Nanobody design against a Microbacteriaceae tyrosine-type recombinase/integrase

The nanobody covered a largely helical surface of this tyrosine-type recombinase/integrase from Microbacteriaceae, where alanines and larger nonpolar side chains lay among short loops and a few aspartates. All structures and binding outcomes here were computed by a model, and none was measured.

Target sequence, possibly one domain of the protein: MSELATQKSRTVVLRALGVLAGILDVAIDDRRLANNPARHIRNLPRSGPGKRRVYLSHDQVATLAACSAYPTMVLTLAYTGLRWGEATGLRVRSVNRLRRRFVIEENAVMIAYEIHVGTPKTHEKRSVPYPARLAPMIEQACAGKGPEGLLFGDGINHMRNSGAQGWFANAVRCAQAVDPSIPRLTPHDLRHTAASLAISSGANVKAVQRMLGHASAAMTLDTYADLFDDDLDAVASRLNDAMPLVALPAGPQTRYARPQ

Starting nanobody: QVQLVESGGGLVQAGGSLRLSCAASGYTLHILVMGWYRQAPGKERELVAGIFTYGSRTYYADSVKGRFTISRDNAKNTVYLQMNSLKPEDTAVYYCAALVGGPRPETYWGQGTQVTVSS

Modelled complex:
Amino acid sequence: MSELATQKSRTVVLRALGVLAGILDVAIDDRRLANNPARHIRNLPRSGPGKRRVYLSHDQVATLAACSAYPTMVLTLAYTGLRWGEATGLRVRSVNRLRRRFVIEENAVMIAYEIHVGTPKTHEKRSVPYPARLAPMIEQACAGKGPEGLLFGDGINHMRNSGAQGWFANAVRCAQAVDPSIPRLTPHDLRHTAASLAISSGANVKAVQRMLGHASAAMTLDTYADLFDDDLDAVASRLNDAMPLVALPAGPQTRYARPQ
Amino acid sequence: QVQLVESGGGLVQAGGSLRLSCAASGYTLHILVMGWYRQAPGKERELVAGIFTYGSRTYYADSVKGRFTISRDNAKNTVYLQMNSLKPEDTAVYYCAALVGGPRPETYWGQGTQVTVSS
């Protein structure tokens, strides 16, 4: 089983490239995919005490988005860390286009839980930035909608994801056919990806805490401590790169010694 | 809908070089892979080179490795095929192709551009 894992991604990629017309038949037809001997299973567990988290690379996120019926939603989740309920609840008025911010009211998710658990709590807001490269897609998502229109989906109904038969699962299956290194994941896992990508870009624990809406820095550390611990060598590298070159004396010199 | 427009074909002497371009327009967000196929008269269409939009993965047919280089400019949605050390057997119509994802993945084709290598 595991001896095939290291070679299967190159084999599937070569087949996808070699038969572009046939990719439609392989990637989408579950019956043909199930009968394809090159189909691979990835997500090998790693030994360790904690829960395994899925972290996508920038390129894996882009592939997933390109396979999706809703690429803007995928990119939003992966680059802001919004919870599904926060993202599906965004309205045009929640978007600050000049600052490239989403204004998230913390109670939106708690209001959904009120039906099951009791009265709502006091509202708090956070402002979550989105990358400039996402801005054209956000502008397009706002276009033709009033301030109360929902940002994602049809603008009227909250976007749904129907589990294994929903649009997100279909996007994952298509992305895995194109890039077998992409593991199985849920929309919630994109929030872990957002944290990982932010940390890789130099975000400190406080920035990640605010992005994700964690109540304390301790929550962020409890969840992602291993990602921060791997930065010590990077810190030394960055200090080295910033350190000015120091011109040392070339041997003994007097106060007056200028060779000609 | 995605439209693919090739350019850069023509007549060249053996040992010469050409650079093909393929500009994609329309619904380009979903382009997963772009590549070049070629078809000589009386022969089957064959994949020459391919490049993934995301990541650094490329593919080359054995007959062109070391001579052809595929590259992309994502800002222009354009893929290039630099063809060096051309041989008469490289003579063909070269077609750009794109695998477009989304809910129903599809392959789109360009109109083709003629490359003729004279001996």

Residues are numbered sequentially along each chain, without an antibody numbering scheme. Every change was made in the nanobody, and each candidate was compared with its parent, the best design up to that point.

Candidate 1. Y54->F in CDR2 was predicted to weaken binding greatly. Y54 had rested against target D59, A62 and T63, whereas the variant could not be placed reliably on the target. Only a hydroxyl had been removed, and the old contacts did not explain so large an effect. The starting design remained the parent.

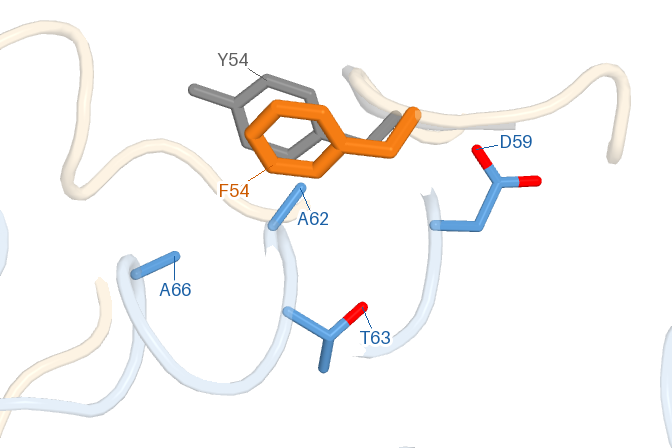
Y54->F beside target D59, A62, T63 and A66, with the old side chain gray, the new one orange and target residues blue. In every panel, a dashed line is a polar contact in that particular model; some don't hold up in repeat predictions, and the text doesn't count them.

Candidate 2. H30->N in CDR1 was expected to hurt badly and was dropped. H30 had hydrogen-bonded to the backbone of target A66 and leaned on target P71. With asparagine, no dependable binding mode emerged. The smaller side chain may have been unable to make both contacts in this parent.

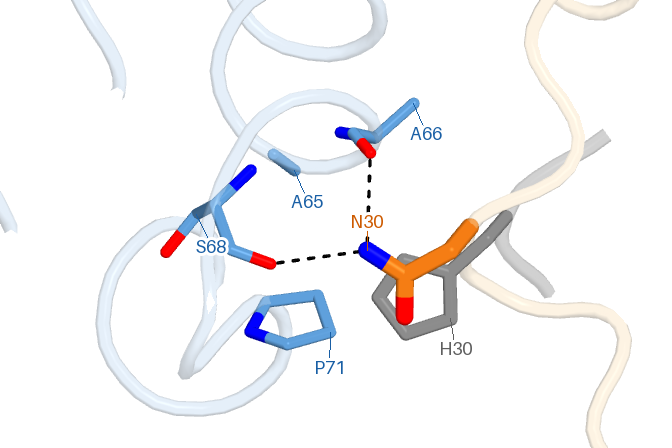
H30->N with target A65, A66, S68 and P71.

Candidate 3. R57->M in CDR2, together with A97->L, G101->V and T107->L in CDR3, was predicted to weaken binding sharply. R57 had formed a salt bridge with target D179, which uncharged methionine could not reproduce. T107 had packed against target L20, while A97 and G101 had only grazed target L20 and A66, respectively. The model found no convincing complex, and no single change could be blamed. None was kept.

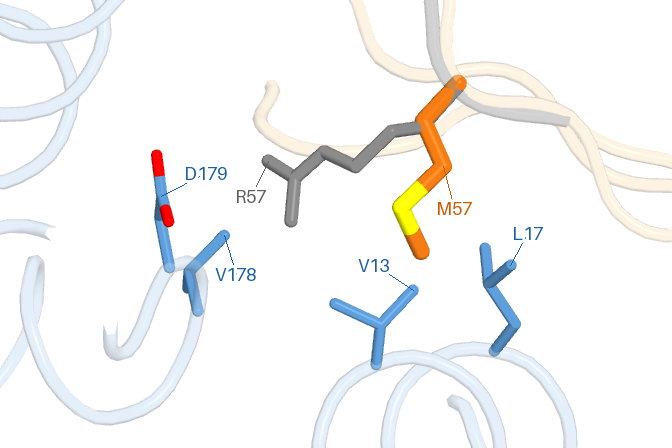
R57->M laid onto the parent's pose, near target V13, L17, V178 and D179.

Candidate 4. For L29->F in CDR1, the prediction was much weaker binding. L29 had sat against target P71 and M137, and the variant's placement was uncertain. An aromatic ring would ordinarily suit such nonpolar neighbors, so the contacts offered no clear reason. The parent was unchanged.

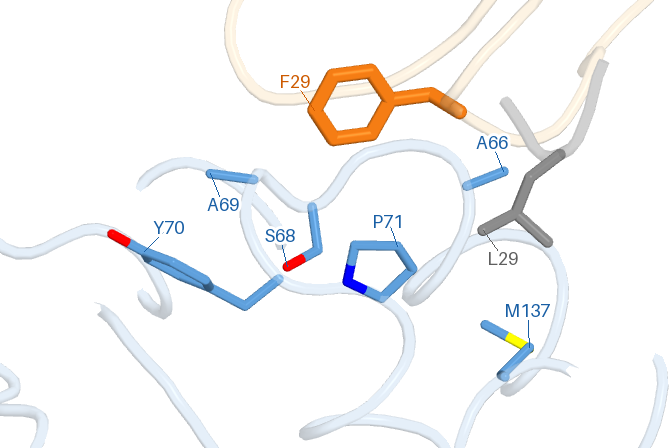
L29->F laid onto the parent's pose, among target A66, S68, A69, Y70, P71 and M137.

Candidate 5. Y54->H and Y59->I in the CDR2 region, with G102->M and P105->V in CDR3, were expected to hurt severely and were discarded. In the parent, Y54 had covered target D59, A62 and T63, and Y59 had touched target L14. G102 had made a backbone-to-backbone hydrogen bond with target A66, and P105 had lain against target L24 and I28. No reliable pose remained. Replacing both a glycine and a proline might have reshaped CDR3, but the changes were not separated.

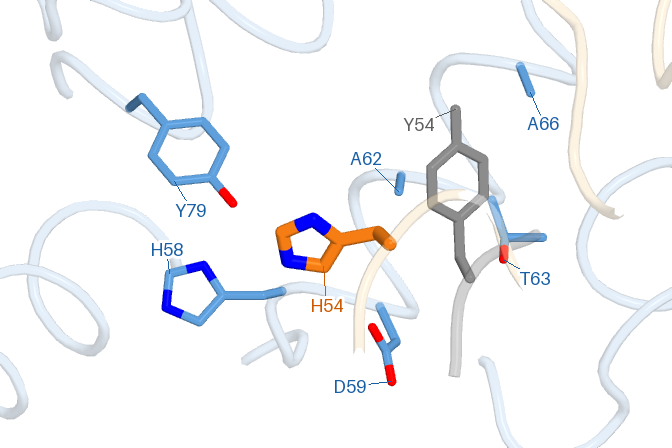
Y54->H with target H58, D59, A62, T63, A66 and Y79.

Candidate 6. L29->F, H30->N, Y54->F and L99->D together were predicted to strengthen binding, and this became the parent. The nanobody shifted on the target. F29 retained target P71 and M137 and also reached target A65, A66 and L75. N30 packed against target A66 without histidine's hydrogen bond or P71 contact, and F54 kept tyrosine's partners. In CDR3, where L99 had only brushed target L20, D99 hydrogen-bonded to the backbone of target G18. Y59 lost its contact with target L14. The first three changes had each been unfavorable alone, so their effects evidently depended on context. D99 may have supported the shifted pose, although it was not added on its own.

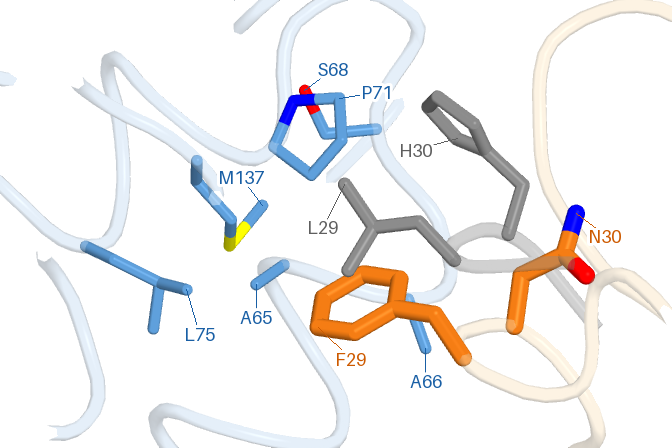
L29->F and H30->N with target A65, A66, S68, P71, L75 and M137.

Candidate 7. A large loss of binding was predicted for N30->F, which was not kept. N30 had lain against target A66, but F30 met target M137 and Q140 in a different binding orientation. The bulky, nonpolar ring may have been a poor fit for the spot that asparagine had occupied.

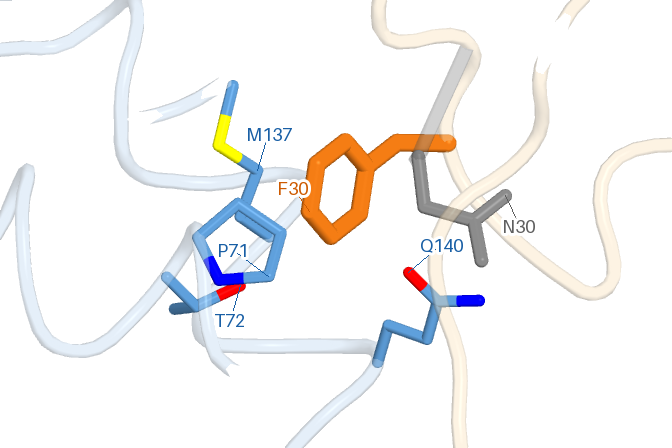
N30->F with the parent laid onto the new pose, near target P71, T72, M137 and Q140.

Candidate 8. G50->D in CDR2 was expected to hurt considerably, so the parent stood. G50 had made no consistent contact with the target, and the variant had no trustworthy pose. Lost contacts could not account for this, but a charged side chain may have been hard to accommodate where there had been none.

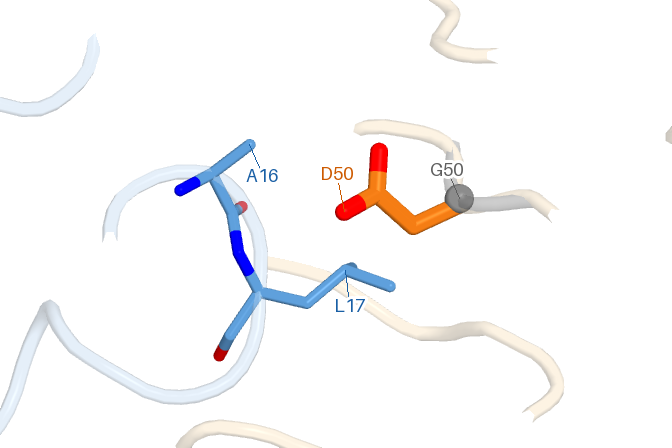
G50->D laid onto the parent's pose, near target A16 and L17.

Candidate 9. R57->F was predicted to weaken binding substantially and was set aside. In this parent, R57 had hydrogen-bonded to the backbone of target V178, and with phenylalanine the model did not settle on a complex. Like the methionine tried earlier, phenylalanine lacked a charge and side-chain hydrogen-bond donors, which may have mattered so close to target D179.

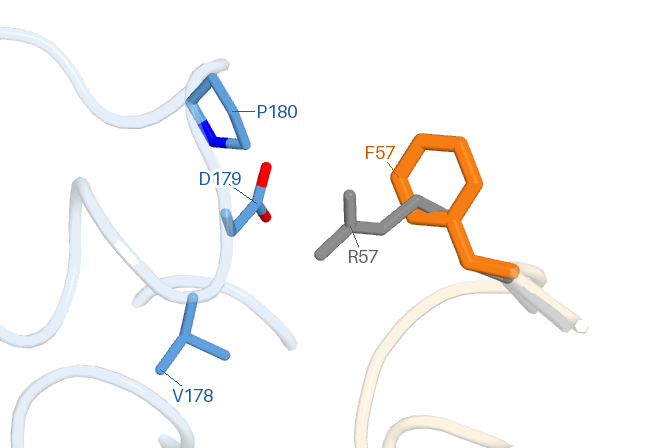
R57->F laid onto the parent's pose, beside target V178, D179 and P180.

Candidate 10. With D99->M, binding was predicted to weaken markedly. D99 had hydrogen-bonded to the backbone of target G18, while the methionine variant could not be positioned with confidence. A largely nonpolar side chain was presumably a poor substitute for a carboxylate facing exposed backbone. Aspartate was retained.

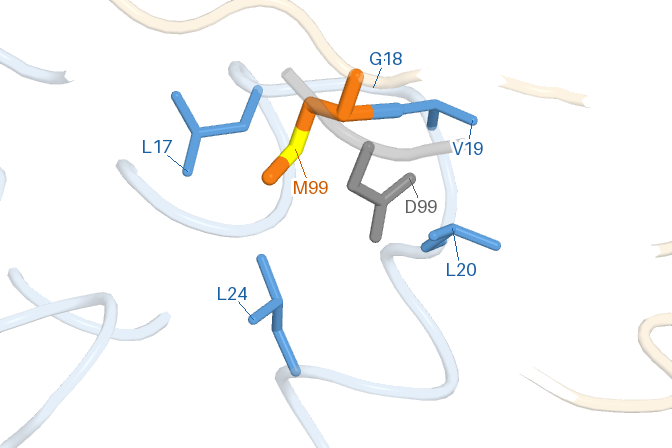
D99->M with target L17, G18, V19, L20 and L24.

Candidate 11. T28->L in CDR1, plus D99->I, G102->N and T107->S in CDR3, was expected to hurt a great deal. Neither threonine had held a steady target contact in the parent, but D99 and G102 had hydrogen-bonded to the backbone of target G18 and A66, respectively. No credible pose was found. Losing the aspartate was a plausible cause, though the other changes could have contributed, and all four were dropped.

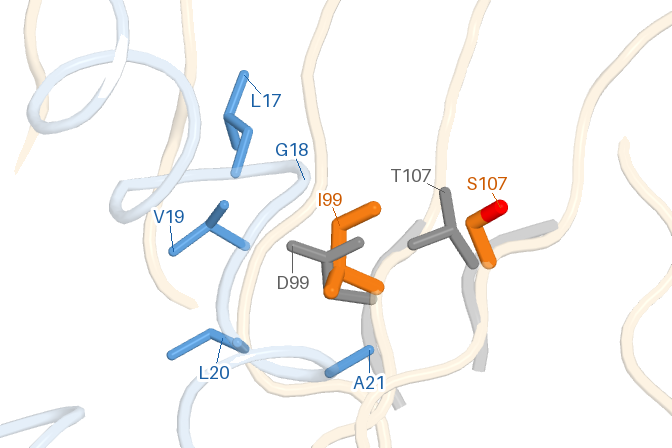
D99->I and T107->S laid onto the parent's pose, near target L17, G18, V19, L20 and A21.

Candidate 12. E106->Q in CDR3 was predicted to strengthen binding greatly, making this the new parent. E106 had had no steady partner, and Q106 only skimmed target A16 and L17. The larger differences lay elsewhere as the pose shifted. Framework Y37 gained a hydrogen bond to the backbone of target G18, framework L47 met target G22, and D99 packed against target V19. Removing a negative charge while preserving size may have let CDR3 and the framework settle more closely onto this uncharged stretch.

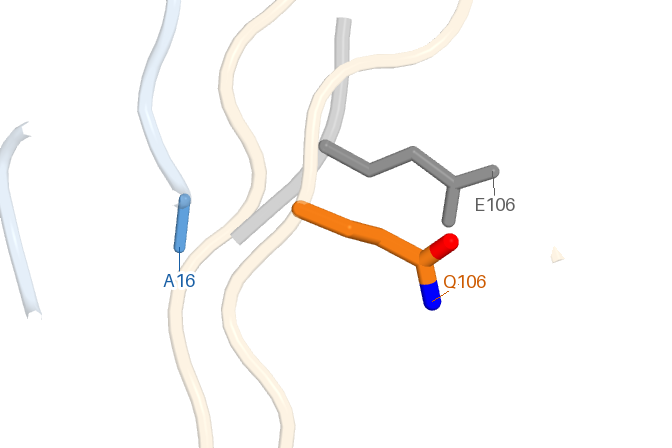
E106->Q beside target A16.

Candidate 13. F54->H, A97->F, V100->Y and G102->M were jointly predicted to weaken binding by a wide margin, and none was carried forward. F54 had packed against target D59, A62 and T63, and G102 had bonded to the backbone of target A66. In CDR3, A97 and V100 had lightly touched target V19 and L17, respectively. The variant had no well-defined pose. Three larger side chains may have crowded the loop, but their effects could not be separated from that of the histidine.

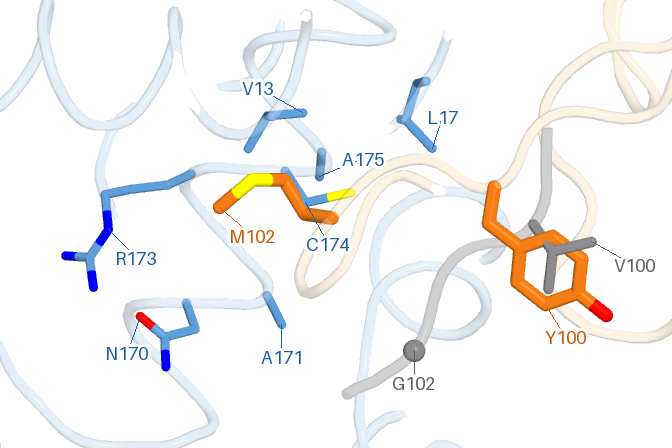
G102->M and V100->Y laid onto the parent's pose, with target V13, L17, N170, A171, R173, C174 and A175.

Candidate 14. P105->T in CDR3 was expected to hurt, and proline stayed. Both residues packed against target L17, so the contacts did not explain the difference. Proline's restricted backbone may have helped hold the loop in shape.

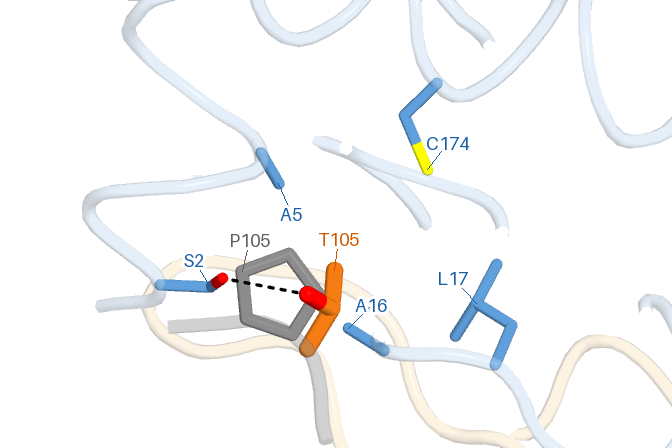
P105->T with target S2, A5, A16, L17 and C174.

Candidate 15. Much weaker binding was predicted for F29->L, N30->L and G35->F in CDR1 combined with G50->V in CDR2. The nanobody adopted a different pose. L29 and L30 only grazed target R10, giving up the patch around target A66. G35 and G50 had lain just within reach of target V19 and I23, whereas F35 and V50 met target N170 and C174. The glycines may have left necessary room for the target helix, although neither change was isolated. The parent was kept.

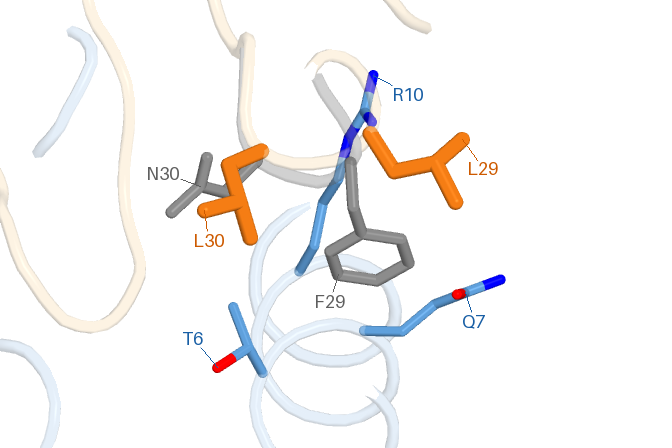
F29->L and N30->L with the parent laid onto the new pose, near target T6, Q7 and R10.

Candidate 16. D99->I was predicted to weaken binding heavily and was rejected. D99 had packed against target L17 and V19 and hydrogen-bonded to the backbone of target G18, V19 and L20. I99 kept only a packing contact with target L20. The pose shifted, and V33, Y37 and L47 lost their respective contacts with target V19, G18 and G22. The carboxylate had probably capped exposed backbone amides at the start of a helix, which isoleucine, leucine and methionine could not do.

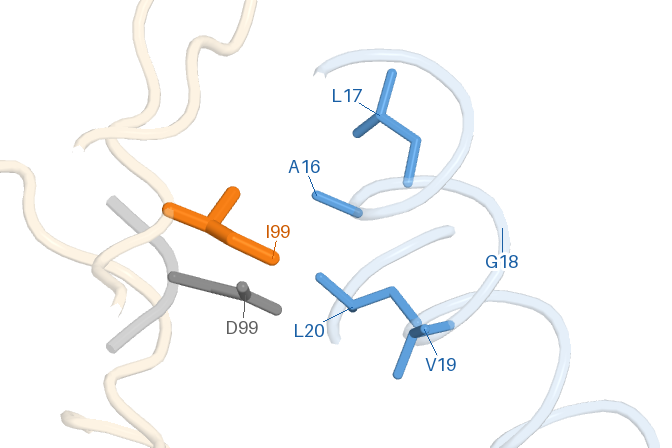
D99->I with target A16, L17, G18, V19 and L20.

The best design overall was candidate 12, carrying L29->F, H30->N, Y54->F, L99->D and E106->Q. Its interface was modelled with confidence, and it was predicted to bind far more strongly than the starting nanobody.

Final sequence: QVQLVESGGGLVQAGGSLRLSCAASGYTFNILVMGWYRQAPGKERELVAGIFTFGSRTYYADSVKGRFTISRDNAKNTVYLQMNSLKPEDTAVYYCAADVGGPRPQTYWGQGTQVTVSS

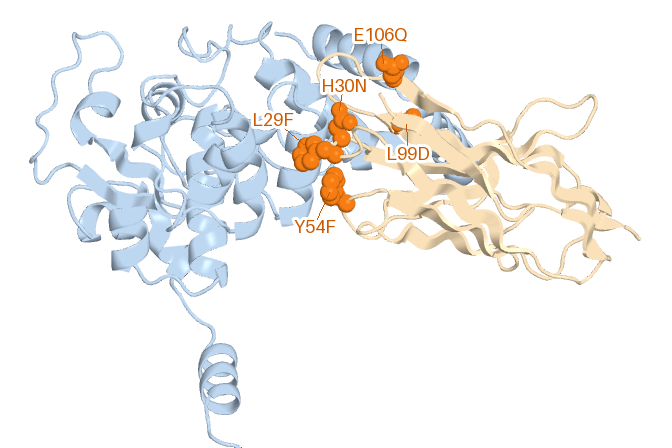
The final complex, with the target pale blue, the nanobody pale orange and side chains that differ from the start shown as orange spheres.

The predictions favored a binder that satisfied this target's exposed backbone and covered the nonpolar surface around it. The clearest preferences were aspartate at nanobody position 99, facing target G18 to L20, and neutral glutamine over glutamate at 106. Nanobody Y37 and T107 added hydrogen bonds to the same region, while V33, L47, F52 and Y59 covered target V19 to V26. Arginine was favored at 57, beside target V178 and D179, and proline at 105, against target L17.

On the neighboring helical patch, the predictions favored nanobody F29 against target P71, L75 and M137, a compact N30 at target A66, and F54 over target D59, A62 and T63, but only in combination and alongside D99. Nanobody G55 and G102 held backbone hydrogen bonds to target D59 and A66, although neither was changed alone. The predictions argued against nonpolar side chains at 57 or 99, phenylalanine at 30, aspartate at 50, and adding bulk at several small CDR positions at once.